Scientist: The target is a WXG100 family type VII secretion target from Thermocrispum.

Target sequence: MDAIRYAYEDIDQVVAYLKQVAQDIMDEANRLRSSVESSMSDWTGDTADMYYKLSDDLVADLQNNKEWLNQAATILKERADAMYEQDHAGARNMPGA

Starting binder: SLLAIVPKLPPHKPKIRAALRKMEKAAEEAKDADDDDDDDDDDDDEKEEEGKERFKAAKKESKEIQKEMQEDVLEEIEDFPQ

Computed backbone of the complex, before any changes:
Amino acid sequence: MDAIRYAYEDIDQVVAYLKQVAQDIMDEANRLRSSVESSMSDWTGDTADMYYKLSDDLVADLQNNKEWLNQAATILKERADAMYEQDHAGARNMPGA
Amino acid sequence: SLLAIVPKLPPHKPKIRAALRKMEKAAEEAKDADDDDDDDDDDDDEKEEEGKERFKAAKKESKEIQKEMQEDVLEEIEDFPQ
Repeated sequence: MDAIRYAYEDIDQVVAYLKQVAQDIMDEANRLRSSVESSMSDWTGDTADMYYKLSDDLVADLQNNKEWLNQAATILKERADAMYEQDHAGARNMPGA
Repeated sequence: SLLAIVPKLPPHKPKIRAALRKMEKAAEEAKDADDDDDDDDDDDDEKEEEGKERFKAAKKESKEIQKEMQEDVLEEIEDFPQ
């Protein structure tokens, strides 16, 4: 077993970990949204509107970070797939030059 | 190596959670203050501004932690595959 195969397995583990971190961040964002709704459901006025808006902005920031992490995981997976495709397609040429 | 990403990311999750809890506390405190009939207090502007600053600071802290997480991920990705 060579280092190339170990690197592919390592990439899959990192991809899974990034997706889990992205899900954990989304869970925290959902927890914040639920907490604000529970604390603010009967609260109205300019100050309450400000806190609703700021909490929405932060949830959006967390969602953007989750999407960013998923994109990073996708890039890593695409690189791993391309390396596997080269190895399995028999396109590896090692000319005796 | 990409394995170096794994230990860097767990510290960022507790920091994000802590920032979100600061925001929850600020919301609870703002609602409690709203029940006190603050119209006659000369610190109404200070309470509103303090609430805004506390919430903004927690949001900024969360965003900075998220940026640090992204920079750590990018640094390791750029090192691999070399």

Every structure and outcome here comes from computer prediction, with nothing measured in an assay.

In the starting binder, our reference, E24 on the first helix touches target L32 and S35, and F55 on the second lies against target Y51, L54 and S55. What happens to binding with E24D+F55K?

Colleague: It probably deteriorates sharply, and no reliable bound arrangement emerges. Putting a charge into a largely hydrophobic patch is a plausible cause, though the shorter aspartate may also contribute.

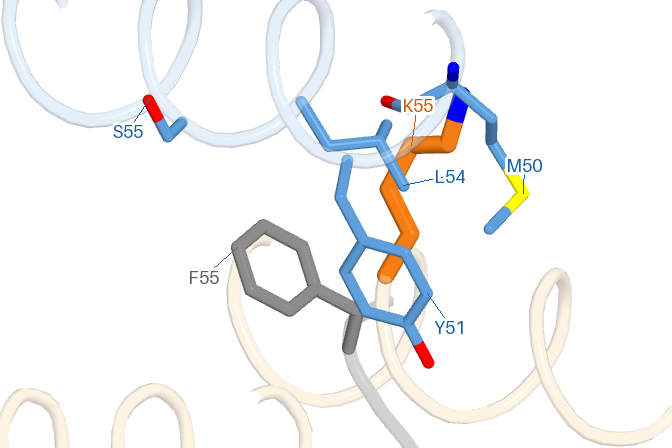
F55K, laid onto the earlier design's pose, with the old side chain gray, the new one orange, and target M50, Y51, L54 and S55 blue. Dashes in these pictures mark polar contacts in a single prediction; the discussion ignores those that don't recur across predictions.

Scientist: Binder L74, on the second helix, rests on target W68. What is the net effect of L74V?

Colleague: Essentially none is predicted, so the reference stands. Valine still reaches W68, suggesting that a smaller hydrophobic side chain suffices.

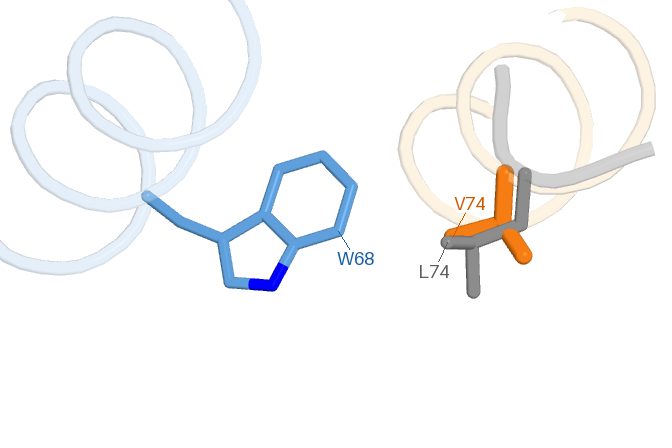
L74V beside target W68.

Scientist: Binder A26, on the first helix, only grazes target Y51. Would binding suffer with A26M?

Colleague: No, it is expected to hold steady. Methionine hardly engages Y51 either, so its extra length seems to go unused. Alanine stays.

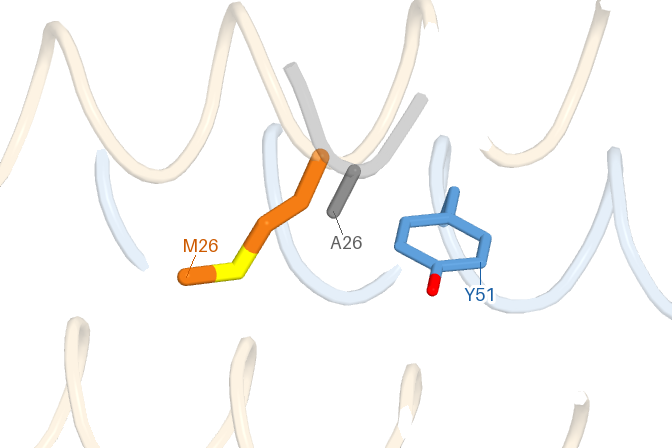
A26M near target Y51.

Scientist: Near the binder's C-terminus, P81 touches target R79. What happens with P81F?

Colleague: Binding probably improves, and this design becomes the reference. Phenylalanine keeps the R79 contact and adds target L76 and M83, likely covering hydrophobic surface that proline cannot reach.

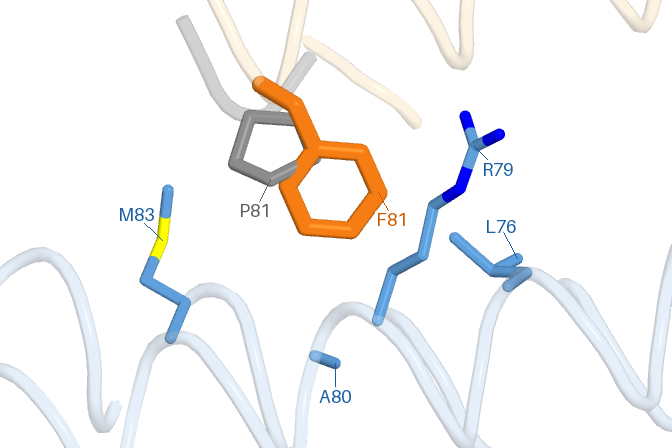
P81F with target L76, R79, A80 and M83.

Scientist: In this reference, binder E24 leans on target L32. What is the net effect of E24A?

Colleague: No net change is predicted, and we keep glutamate. Alanine only brushes L32, so the long acidic side chain appears dispensable. That points toward F55K in the earlier loss, although aspartate need not behave like alanine.

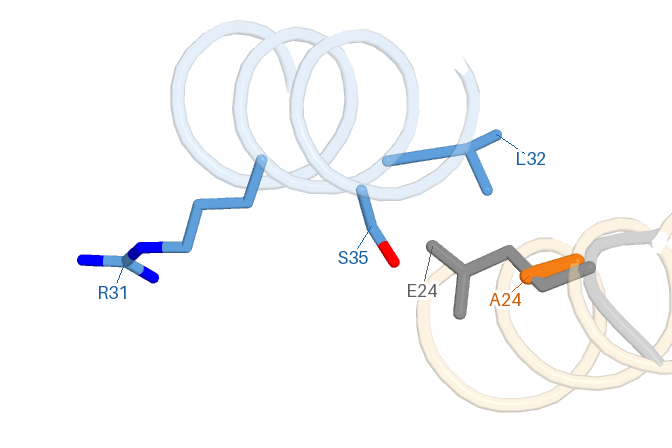
E24A with target R31, L32 and S35.

Scientist: On the binder's second helix, Q66 and Q70 both hydrogen-bond to target N65, and they touch target L62 and W68, respectively. Would binding suffer with Q66K+Q70R?

Colleague: Yes, the predicted loss is large. K66 leaves L62 and forms a salt bridge with target D61, while R70 hydrogen-bonds to target N64 and N65 and stays against W68. Those contacts look favorable and don't explain the loss. Neutral amides may suit this partly hydrophobic region better than two positive charges.

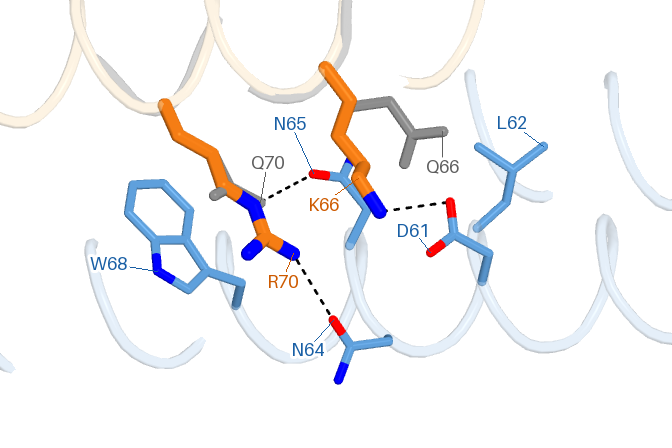
Q66K+Q70R with target D61, L62, N64, N65 and W68.

Scientist: Binder M23, on the first helix, nestles against target L32, S55 and L58. What happens with M23R?

Colleague: Binding probably deteriorates. Arginine hydrogen-bonds to S55 and retains L58 but loses L32. The new bond likely fails to repay the cost of placing a charge among leucines.

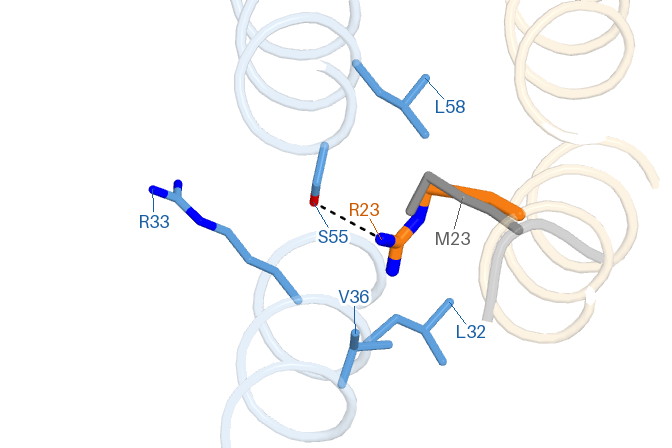
M23R with target L32, R33, V36, S55 and L58.

Scientist: Back to binder Q70, which bonds to target N65 and lies against target W68. What is the net effect of Q70I?

Colleague: A large predicted loss, with no dependable placement of the binder. Isoleucine's side chain cannot hydrogen-bond, so I suspect the link to N65 matters, though its branched shape could also fit poorly.

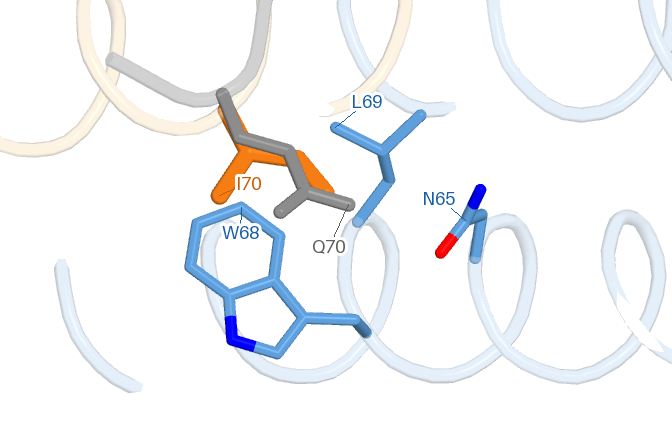
Q70I with target N65, W68 and L69.

Scientist: Near the binder's N-terminus, L2 contacts target I11, V14 and L76. Would L2E hurt binding?

Colleague: Yes, binding is expected to suffer. Glutamate makes no lasting contact with the target, presumably because its charge prefers water to that hydrophobic patch.

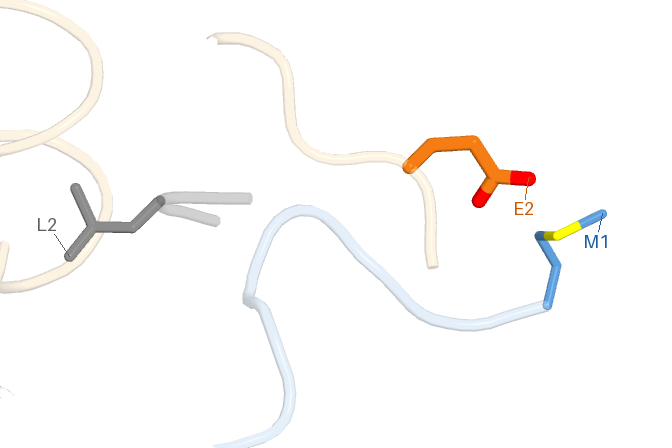
L2E with target M1, the old binder laid onto the new pose.

Scientist: Binder D34, on the first helix, hydrogen-bonds to target W43, and V73, on the second, touches target L18 and W68. What happens with D34N+V73F?

Colleague: Binding probably falls steeply. N34 touches W43 without the hydrogen bond. F73 adds target V14 and L76, while binder L2 loses its hold on L76. The bulky ring may crowd its neighbors, or the missing bond may matter; this design cannot separate the two.

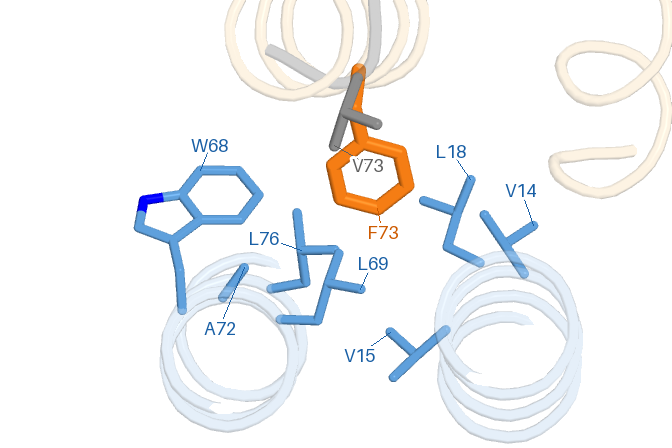
V73F with target V14, V15, L18, W68, L69, A72 and L76.

Scientist: Binder F80, late in the second helix, covers target A7 and I11. What is the net effect of F80V?

Colleague: A net loss in predicted binding. Valine has no consistent target contact. It is hydrophobic too, but apparently too short to span the gap.

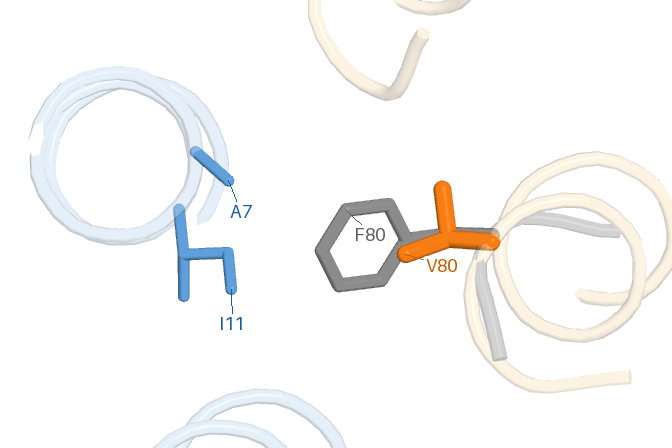
F80V with target A7 and I11.

Scientist: Binder P10, on the first helix, skims target Y17, while M69, on the second, sits against target V21, I25 and L69. Would binding suffer with P10G+M69Q?

Colleague: No, it is predicted to improve greatly, and both substitutions join P81F in the reference. G10 still scarcely meets Y17. Q69 gives up V21 and I25, keeps L69 and hydrogen-bonds to target N65. Another amide at N65 may help, or removing proline may relax the first helix, but neither substitution is tested alone.

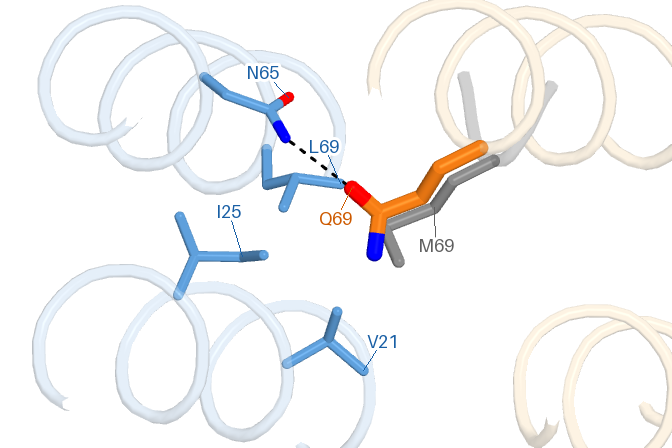
M69Q with target V21, I25, N65 and L69.

Scientist: Binder V6, on the first helix, presses against target Y17 and hydrogen-bonds to it through the backbone. What happens with V6A?

Colleague: Binding probably weakens. Alanine retains both interactions, so the contacts offer no clear explanation. It may simply cover less of the ring.

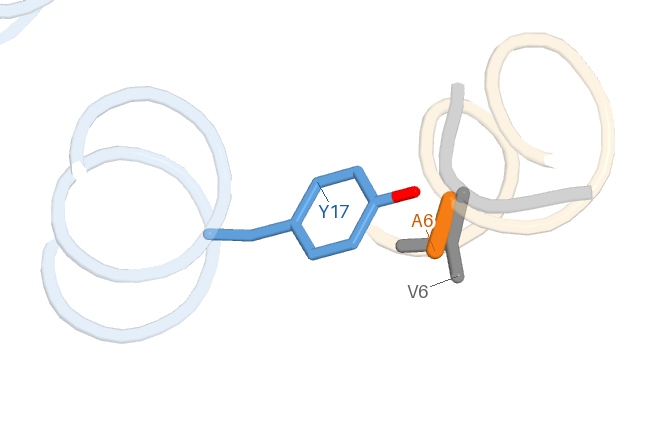
V6A beside target Y17.

Scientist: And what is the net effect of V6Y, replacing that same valine against target Y17?

Colleague: Predicted binding is about level, so valine stays. Tyrosine touches Y17 but loses the backbone bond. Taken with alanine, this suggests that side-chain bulk matters more here than that bond.

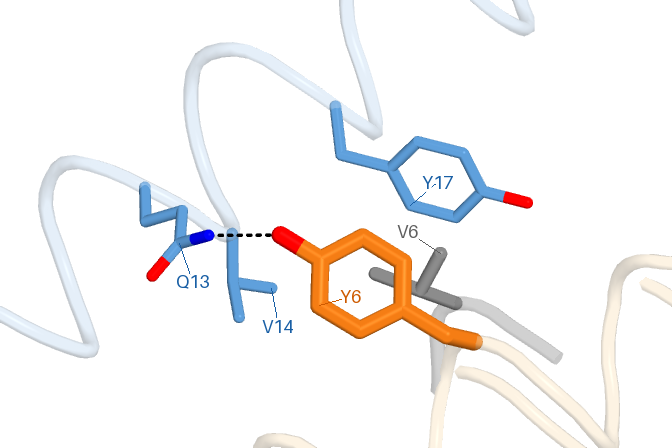
V6Y with target Q13, V14 and Y17.

Scientist: Binder A30, late in the first helix, now touches W43 in a target loop. Would binding suffer with A30M?

Colleague: No, it is expected to improve, making this design the reference. Methionine keeps W43 and extends to target T47, so its flexible chain plausibly fills spare room beside the loop.

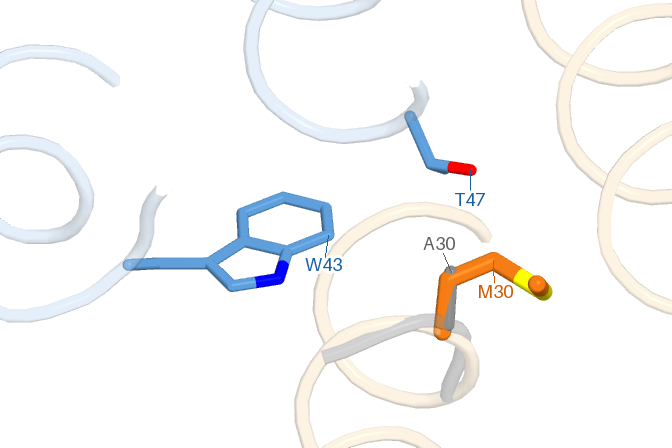
A30M with target W43 and T47.

Scientist: Binder R17, midway along the first helix, forms a salt bridge with target E28 but sits near the like-charged target R31. What happens with R17I?

Colleague: Binding probably deteriorates. Isoleucine still touches E28 but cannot pair with its charge. Losing that attraction seems to outweigh any relief from repulsion by R31.

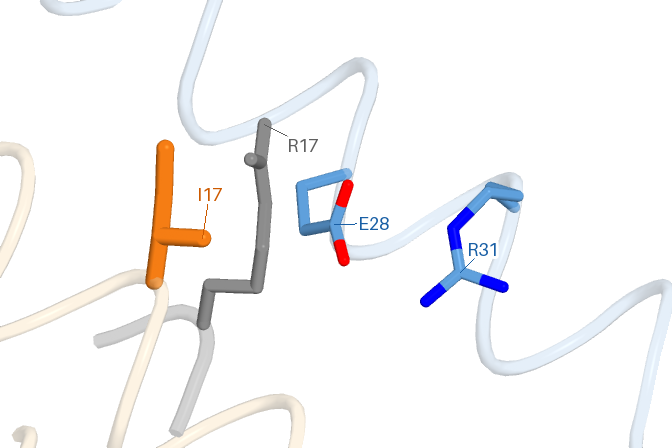
R17I with target E28 and R31.

Scientist: Binder L3, early in the first helix, lies against target D10. What is the net effect of L3K?

Colleague: A large loss in predicted binding. Lysine gains a salt bridge with D10 and a hydrogen bond to target Q13, so the local contacts don't account for it. Farther along, binder L20 loses target L62, and binder M23 loses target Y51 and L54. The new pairing may shift the helix away from its better fit.

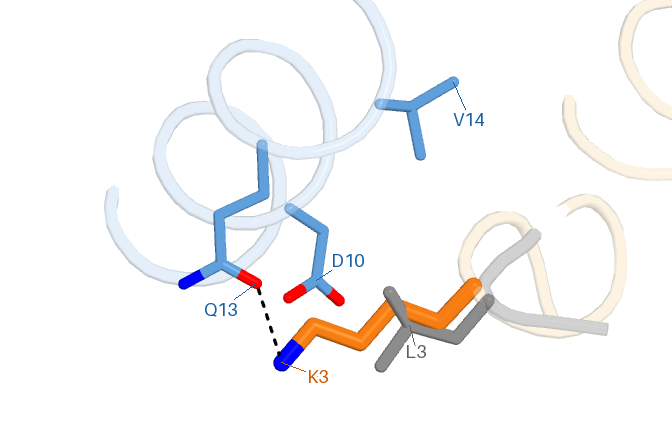
L3K with target D10, Q13 and V14.

Scientist: Which design comes out best overall?

Colleague: The one carrying P10G+A30M+M69Q+P81F. It is predicted to bind far better than the starting binder, with a confidently modelled interface.

Final sequence: SLLAIVPKLGPHKPKIRAALRKMEKAAEEMKDADDDDDDDDDDDDEKEEEGKERFKAAKKESKEIQKEQQEDVLEEIEDFFQ

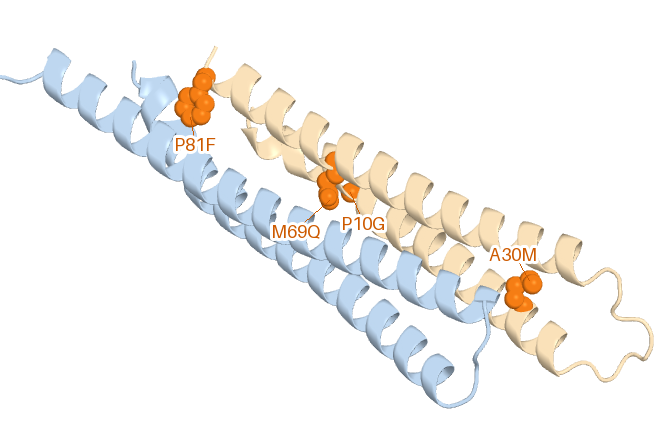
The final complex, with the target pale blue, the binder pale orange and the side chains that differ from the start as orange spheres.

Scientist: What does this target want from a binder?

Colleague: The predictions favor two helices with hydrophobic side chains long enough to reach the target's nonpolar patches. At one end, binder L2, F80 and F81 cover target A7, I11, V14, L76 and M83, and binder position 6 does better with valine or tyrosine than alanine against target Y17. Toward the other end, binder M23 and F55 meet target Y51 and its neighbors, and binder M30 reaches target W43 and T47.

Between these patches, they favor specific polar partners: binder R17 opposite target E28, and neutral glutamines at binder positions 66, 69 and 70 around target N65. The support for binder G10, F55, Q66 and Q69 comes only from paired substitutions, as does that for keeping D34 and V73. Binder positions 24, 26 and 74 tolerate the single substitutions tried.

The predictions argue against putting charges on hydrophobic patches, shortening binder F80, or making binder R17 or Q70 nonpolar. They also favor leucine over lysine at binder position 3: an added salt bridge or hydrogen bond can come with weaker predicted binding, so it needs weighing against the packing lost across the interface.